Scientist: The target is a bacterial DUF4878 domain-containing protein: MNLARRIRLVTACATLLVLGLSTTATAKPVTPEAGTVYETLYNGLKAVADGKFDVFVDKFCSKDKLCPTDQAIKSLKKYNLPAAQRQAPKCLKGANLEVTKVDGDPASDDNVKIFIQCDERGMPRPYQLVKEGGKWMFKNIY

The starting binder is a nanobody: QVQLQESGGGLVQPGGSLRLSCAASGTDFPPFRMGWYRQAPGKERELVASIFWYGYAEYAESVEGRFTISRDNVKNTLYLQMNSLKPEDTAMYYCRDETDDSWGQGTQVTVSS

Predicted complex (target, then binder):
Amino acid sequence: MNLARRIRLVTACATLLVLGLSTTATAKPVTPEAGTVYETLYNGLKAVADGKFDVFVDKFCSKDKLCPTDQAIKSLKKYNLPAAQRQAPKCLKGANLEVTKVDGDPASDDNVKIFIQCDERGMPRPYQLVKEGGKWMFKNIY
Amino acid sequence: QVQLQESGGGLVQPGGSLRLSCAASGTDFPPFRMGWYRQAPGKERELVASIFWYGYAEYAESVEGRFTISRDNVKNTLYLQMNSLKPEDTAMYYCRDETDDSWGQGTQVTVSS
Repeated sequence: MNLARRIRLVTACATLLVLGLSTTATAKPVTPEAGTVYETLYNGLKAVADGKFDVFVDKFCSKDKLCPTDQAIKSLKKYNLPAAQRQAPKCLKGANLEVTKVDGDPASDDNVKIFIQCDERGMPRPYQLVKEGGKWMFKNIY
Repeated sequence: QVQLQESGGGLVQPGGSLRLSCAASGTDFPPFRMGWYRQAPGKERELVASIFWYGYAEYAESVEGRFTISRDNVKNTLYLQMNSLKPEDTAMYYCRDETDDSWGQGTQVTVSS
């Protein structure tokens, strides 16, 4: 065996590592598939964008972290959701979300952070989601 | 994972002022909601103030009018301006990212003559 074969194997391994790192830096269009966290993320943002705040609270709001009490829900609807309503349309790219990074594994974890490129010149927004009763729910809403 | 580091605690006389800071790292985007909590000896940790990314703030009744929470979303830094300090404000003060339940290690505030 010559030295050139060993060098090529090392280069291939380094190339695979670089490709793995590159997938976390570039926005990818993601279509919200039924039953996935992306379905919740898209439909929750859509509900807020459409001013359907009661739908967001009922269907998409974590009962533990974002909507734990009637007082928290009233505050959310009065202050947070109107601000989020002005921002959410920026995240809805036709039928898709532009995902730049996922912290956690939605297939196996119950708590994940999904970074969405909403503003073309802004930083990706880190939406946090948790599985409650088998459904993905929002822990925050920008 | 967000990492939080408090600073600015110390010893101050009644009626004095302190400004606490909390540097957030491990994230580039401003955290959704941040809070200051305090724990006096023998007491449970209690919320002092919280602030959302868009600037809306809420205060415990015991500090309203005396304390001001603020944040700098460019520096990812949270502040607590504490004015008209009283001995009952003596506590360990903690910074928290309210969404991922990250806590700082705390900074001691002691109000004593």

Where do they meet?

Colleague: The binder's CDR1 loop lies against target Pro126, Asn140 and Tyr142. CDR2 reaches a target helix at Tyr79 and Asn80, and CDR3 sits by target Lys65, Gln128 and Lys139. Numbering is sequential along each chain, with no antibody scheme. All structures and outcomes here are computed predictions, not measurements.

Scientist: What happens with binder Phe32 to His and Tyr56 to Lys?

Colleague: Phe32, in CDR1, rests against target Leu66, Asn140, Ile141 and Tyr142, with a backbone hydrogen bond to Tyr142. Tyr56, in CDR2, grazes target Ser75. The pair ranks far worse, with no reliable placement. Lost hydrophobic packing may contribute.

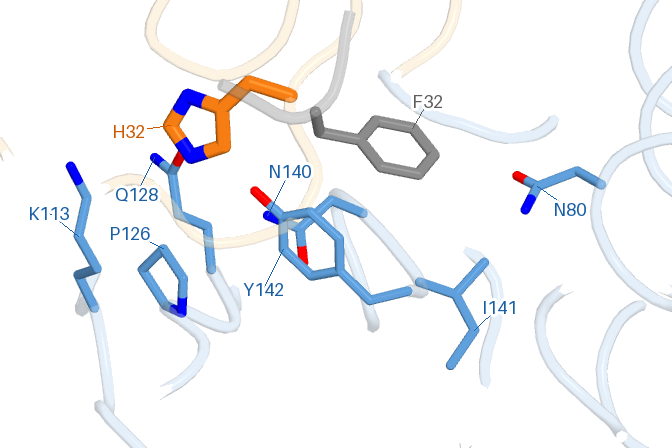
Phe32 to His, old side chain gray and new orange, with target residues including Asn140 and Tyr142 in blue. In every panel, a dashed line is a polar contact in that particular model; the text counts only contacts that most of the models share.

Scientist: And Phe29 to Asp with Tyr54 to Phe?

Colleague: Phe29 contacts target Arg125, Pro126 and Tyr142, while Tyr54 leans on target Tyr79 and Asn80. This ranks far worse than the start, and its pose is uncertain. Aspartate probably suits the proline and tyrosine rings poorly.

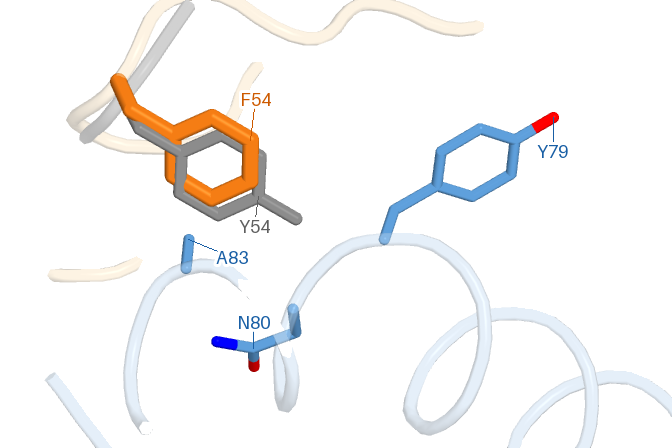
Tyr54 to Phe, overlaid beside target Tyr79 and Asn80.

Scientist: What about Tyr54 to Ile and Asp100 to Arg?

Colleague: Tyr54 has that helix contact, and Asp100, in CDR3, brushes target Lys113 and Gln128. The design ranks far worse and finds no dependable pose. Arginine might repel the lysine, and isoleucine offers the helix no flat ring.

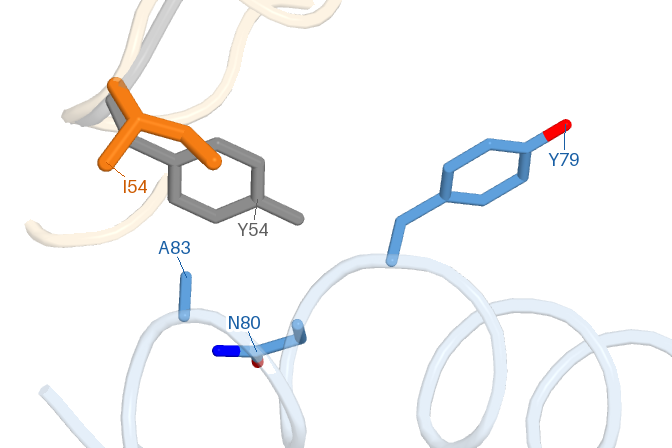
Tyr54 to Ile, overlaid near target Tyr79 and Asn80.

Scientist: How do Glu98 to Asp and Asp100 to Asn fare?

Colleague: Both original acids make only glancing contacts, Glu98 with target Lys65. This step ranks worse, leaving the start as the baseline. The geometry is unclear, but shortening one acid and neutralizing another could reduce attraction to the target's lysines.

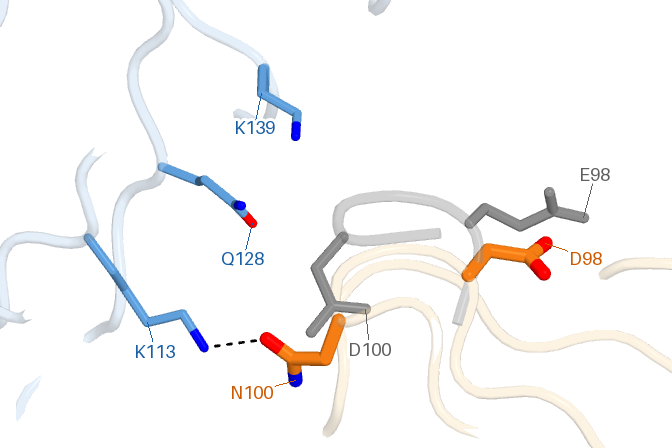
Asp100 to Asn and Glu98 to Asp, with target Lys113, Gln128 and Lys139.

Scientist: What of Phe29 to Pro and Tyr54 to Trp?

Colleague: The old rings lie on separate patches, around target Pro126 and Tyr79 respectively. This ranks far better and becomes the baseline. Pro29 still meets target Pro126 and Tyr142. Trp54 spans target Ser75, Leu76, Tyr79 and Asn80 and hydrogen-bonds to Ser75.

Elsewhere, binder Arg33 gains a hydrogen bond to the backbone of target Lys65, binder Glu58 bonds to target Thr69, and binder Phe52 meets target Leu66, though binder Pro30 loses its backbone bond to target Tyr142. The larger indole plausibly covers the helix better while proline stiffens CDR1, but their contributions cannot be separated.

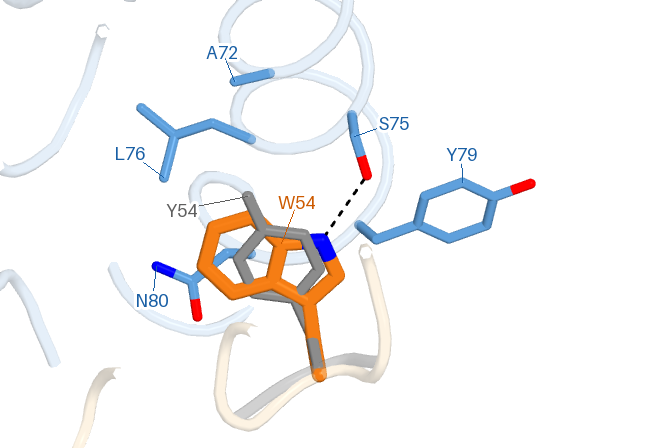
Tyr54 to Trp, with target Ser75, Leu76, Tyr79 and Asn80.

Scientist: From there, Phe32 to Leu and Arg33 to Gln?

Colleague: Phe32 still sits among target Leu66 and Asn140 through Tyr142, and Arg33 hydrogen-bonds to the backbone of target Asp64 and Lys65. The result ranks far worse, without a trustworthy pose. Shorter, neutral glutamine may fail to reach that backbone.

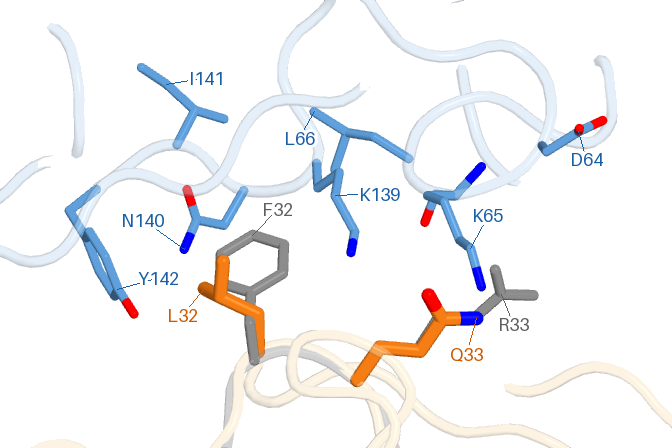
Phe32 to Leu and Arg33 to Gln, overlaid near target Lys65, Leu66 and Tyr142.

Scientist: Suppose the changes are Arg33 to Tyr and Glu58 to Asp.

Colleague: Arg33 holds that target backbone, and Glu58 bonds to target Thr69. It ranks far worse, and its contacts are unresolved. Both bonds may depend on the reach of a long side chain.

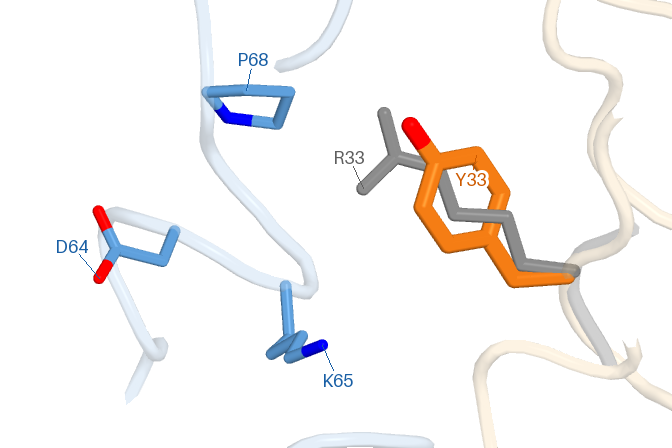
Arg33 to Tyr, overlaid by target Asp64, Lys65 and Pro68.

Scientist: And Arg33 to Gly with Asp100 to Leu?

Colleague: Alongside Arg33's bonds, this baseline has Asp100 forming a salt bridge with target Lys113 and a hydrogen bond with target Gln128. The variant ranks far worse and cannot be placed reliably. Neither new side chain can make such polar contacts, which likely matters.

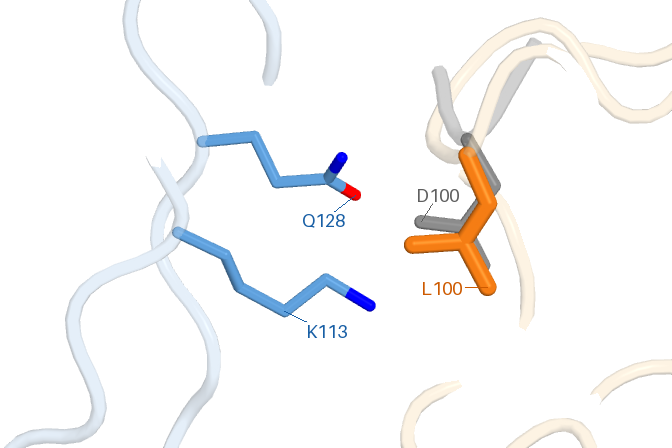
Asp100 to Leu, overlaid near target Lys113 and Gln128.

Scientist: What comes of Phe32 to Tyr and Arg96 to Trp?

Colleague: Phe32 nestles by target Leu66 and Tyr142, while Arg96 sits near target Lys65, positive beside positive. Despite removing that possible repulsion, the step ranks far worse, with no settled pose. Added bulk at either position could be responsible.

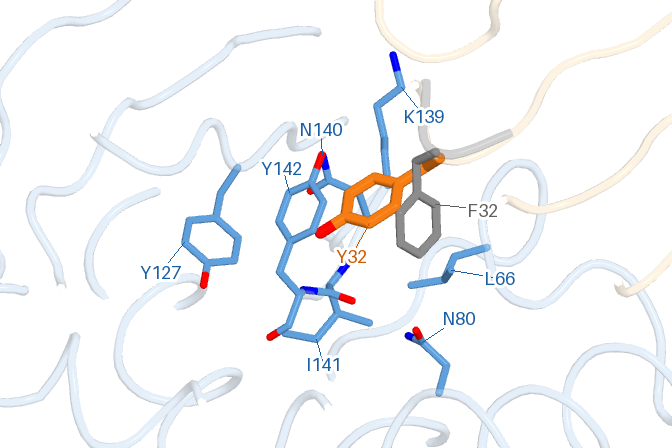
Phe32 to Tyr, overlaid among target Leu66, Asn140 and Tyr142.

Scientist: How about Arg33 to Glu and Trp54 to Tyr?

Colleague: Arg33 bonds to the target backbone, and Trp54 covers the helix. Together the changes rank far worse, leaving the placement doubtful. Glutamate cannot donate hydrogen bonds to backbone carbonyls, and tyrosine presumably covers less helix.

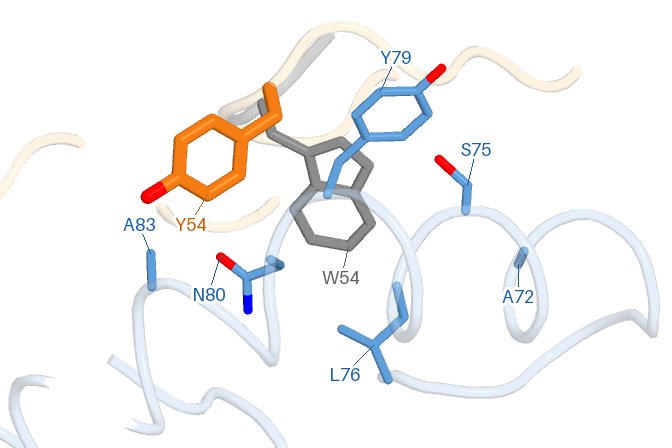
Trp54 to Tyr, overlaid against target Ser75, Leu76 and Tyr79.

Scientist: And Pro29 to Asp with Arg33 to Tyr?

Colleague: Pro29 touches target Pro126 and Tyr142, and Arg33 reaches target Asp64 and Lys65. This also ranks far worse, so the baseline stands. No clear pose emerges, but putting a charge against those rings may be costly.

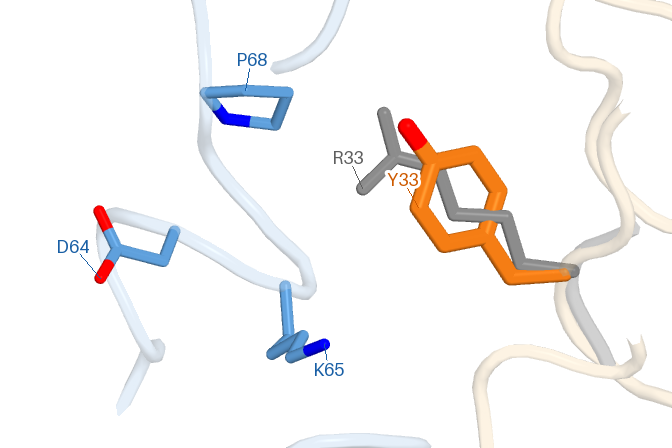
Arg33 to Tyr, overlaid with target Asp64, Lys65 and Pro68.

Scientist: What do Phe52 to Trp and Trp53 to Tyr do?

Colleague: In CDR2, Phe52 contacts target Leu66, while Trp53 rests on target Tyr142 and hydrogen-bonds to target Asn80. The pair ranks better, and both changes are kept. Trp52 bonds to the backbone of target Leu66 and lies against target Pro68 and Ala72. Tyr53 retains only the Tyr142 contact.

The indole's NH, which phenylalanine lacks, may help offset losses in CDR3. There, Thr99 gives up a backbone bond to target Gln128, and Asp100 and Asp101 lose salt bridges to target Lys113 and Lys139 respectively.

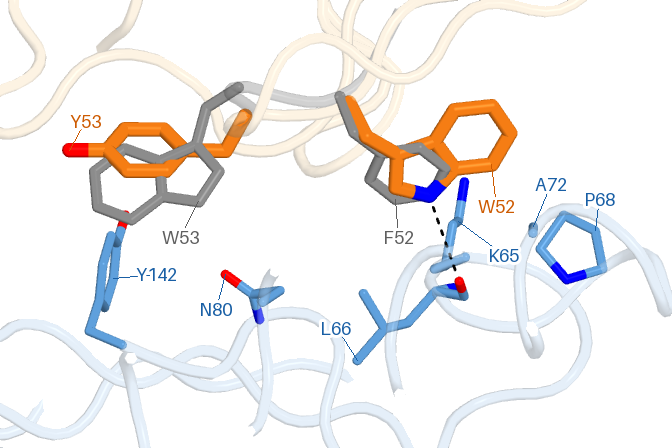
Phe52 to Trp and Trp53 to Tyr, with target Leu66, Pro68, Ala72 and Tyr142.

Scientist: Next, Pro29 to Met and Phe32 to Val?

Colleague: Pro29 meets target Pro126 and Tyr142, and Phe32 spans target Leu66 and Asn140 through Tyr142. The design ranks far worse. Met29 keeps proline's partners, but Val32 touches only target Asn140. Binder Arg33 and Trp52 lose their bonds to the backbone of target Lys65 and Leu66. Valine seemingly gives up packing with nothing in return.

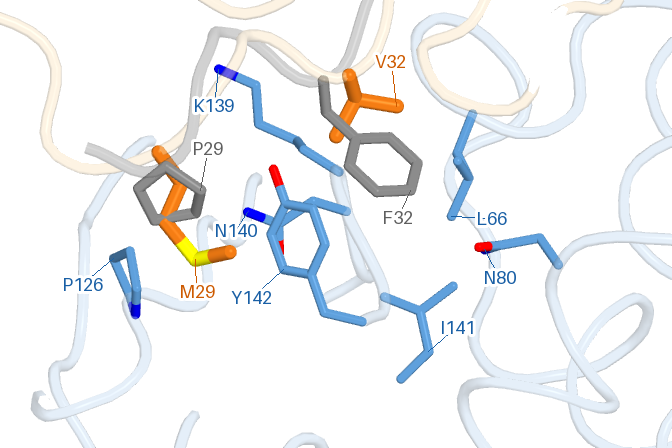
Phe32 to Val and Pro29 to Met, with target Pro126, Asn140 and Tyr142.

Scientist: What about Phe32 to Asp and Tyr56 to Asp?

Colleague: Phe32 has those same neighbors, and Tyr56 now lies along target Gln71, Ala72 and Ser75. This ranks far worse, with no convincing pose. Stripping water from new charges while losing aromatic contact is probably expensive.

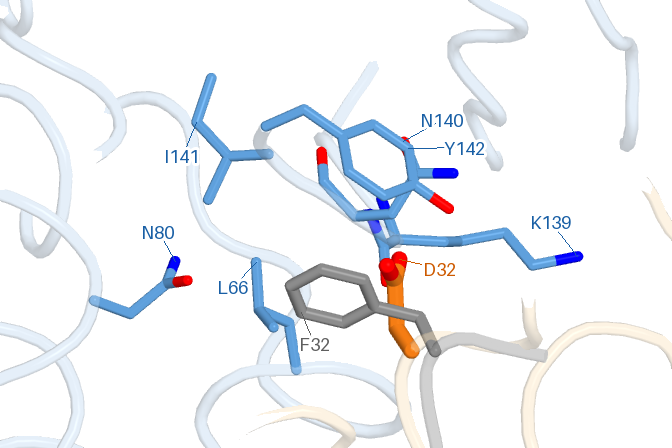
Phe32 to Asp, overlaid among target Leu66, Lys139 and Tyr142.

Scientist: And Phe32 to Asn with Trp54 to Asn?

Colleague: Phe32 sits by target Tyr142, and Trp54 covers the helix from target Ser75 to Asn80. Again the step ranks far worse, and the arrangement is uncertain. A small amide is unlikely to replace tryptophan's broad surface.

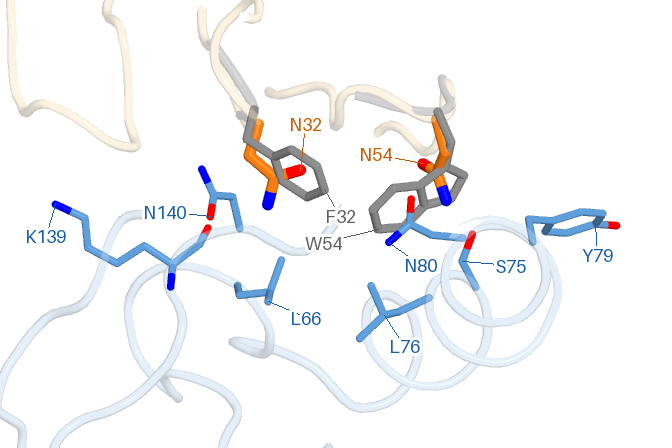
Trp54 to Asn and Phe32 to Asn, overlaid near target Ser75, Tyr79 and Asn140.

Scientist: How do Phe32 to Thr and Glu98 to Met fare?

Colleague: Phe32 contacts target Leu66 and Asn140 through Tyr142, and Glu98 makes a backbone hydrogen bond with target Lys65. This ranks better and becomes the baseline. Thr32 hydrogen-bonds to the backbone of target Lys139, and Met98 keeps the Lys65 bond. Binder Asp28 gains a backbone bond to target Lys113, Pro29 reaches target Gln128, and Trp54 reaches target Leu66. Binder Arg33 and Trp52 lose their bonds to the target backbone.

Threonine resembles valine in shape but carries a hydroxyl, which may repay the lost packing. The gain could also come from Met98.

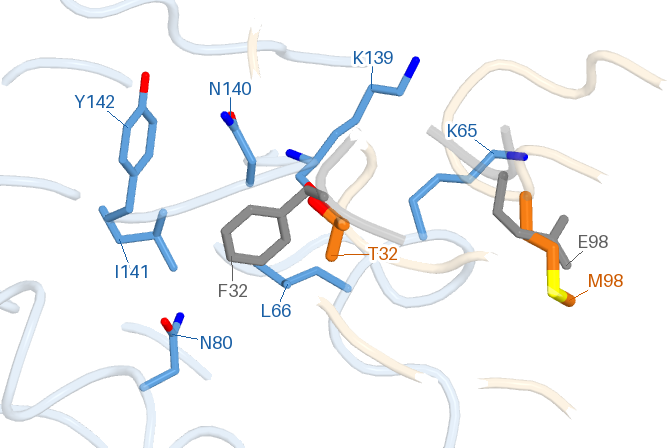
Phe32 to Thr and Glu98 to Met, with target Lys65, Lys139 and Asn140.

Scientist: What happens with Trp52 to Phe and Trp54 to Tyr?

Colleague: Trp52 rests on target Pro68 and Ala72, while Trp54 bridges target Leu66 and the helix, bonding to Ser75. The smaller rings rank far worse. Phe52 keeps its partners and adds target Leu66. Tyr54 bonds to the backbone of target Ala72 but loses target Leu66, Tyr79 and the Ser75 bond. In CDR3, Thr99 trades its bond to target Lys139 for one to Lys65, and Asp100 loses its bond to target Gln128. Reduced coverage at position 54 is a plausible cause.

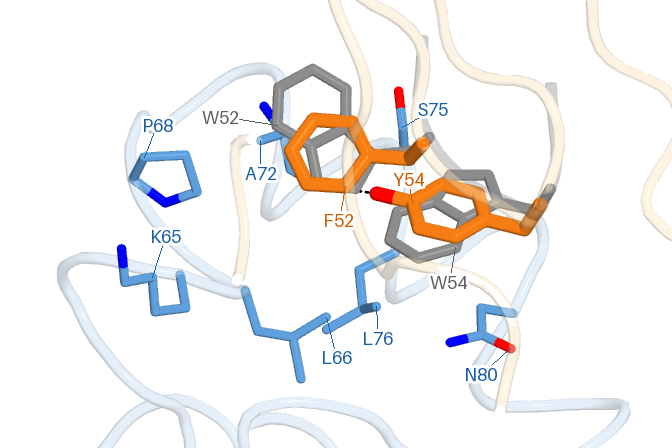
Trp54 to Tyr and Trp52 to Phe, with target Leu66, Pro68, Ala72 and Ser75.

Scientist: And Asp28 to Ser with Asp101 to Arg?

Colleague: Asp28 has its backbone bond to target Lys113, and Asp101 forms a salt bridge with target Lys65. The variant ranks far worse and lacks a credible pose. Reversing the charge at position 101 probably turns attraction into repulsion.

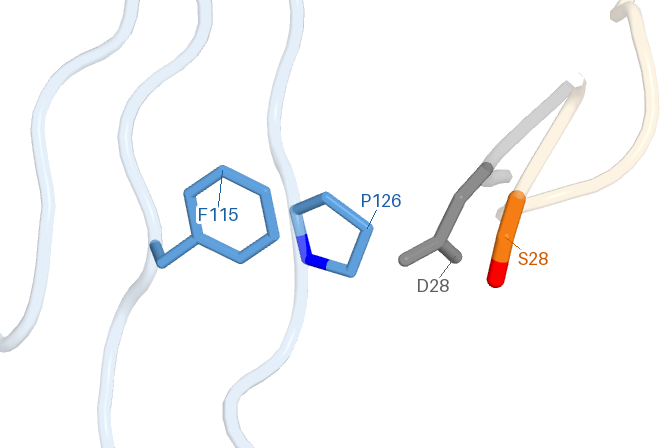
Asp28 to Ser, overlaid near target Phe115 and Pro126.

Scientist: Which design is best overall?

Colleague: The one carrying Phe29 to Pro, Phe32 to Thr, Phe52 to Trp, Trp53 to Tyr, Tyr54 to Trp and Glu98 to Met. It ranks far better than the start, with a confidently predicted interface: QVQLQESGGGLVQPGGSLRLSCAASGTDPPPTRMGWYRQAPGKERELVASIWYWGYAEYAESVEGRFTISRDNVKNTLYLQMNSLKPEDTAMYYCRDMTDDSWGQGTQVTVSS

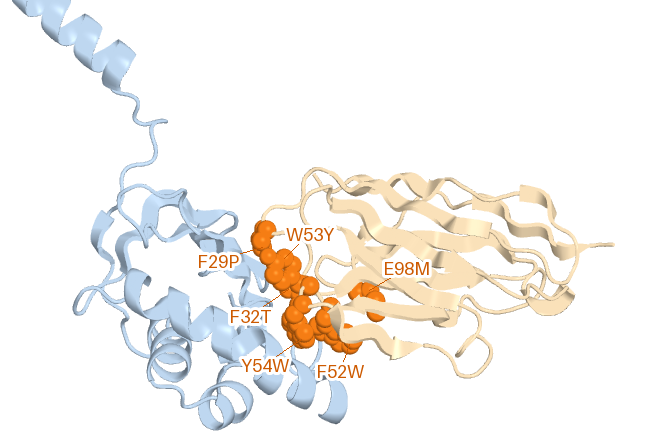
The final complex, target pale blue and binder pale orange, with side chains that differ from the start as orange spheres.

Scientist: So what does this target want from a binder?

Colleague: The predictions favor large aromatics in CDR2: Trp54 across target Leu66 and the helix, Trp52 on target Pro68 and Ala72, and Tyr56 by target Gln71 and Ser75. In CDR1 they favor compact, nonpolar Pro29 against target Pro126 and Tyr142, with position 32 supplying either phenylalanine's packing or threonine's hydrogen bond. In CDR3 they favor acids facing lysines, Asp100 with target Lys139 and Asp101 with target Lys65.

They disfavor smaller residues at binder position 54, aspartate at 29, 32 or 56, and arginine in place of those CDR3 acids. Every design replacing Arg33 also ranks far worse, although the best design lacks its hydrogen bonds, so contacts do not fully explain that. Because the changes all come in pairs, each preference for a single position remains an inference.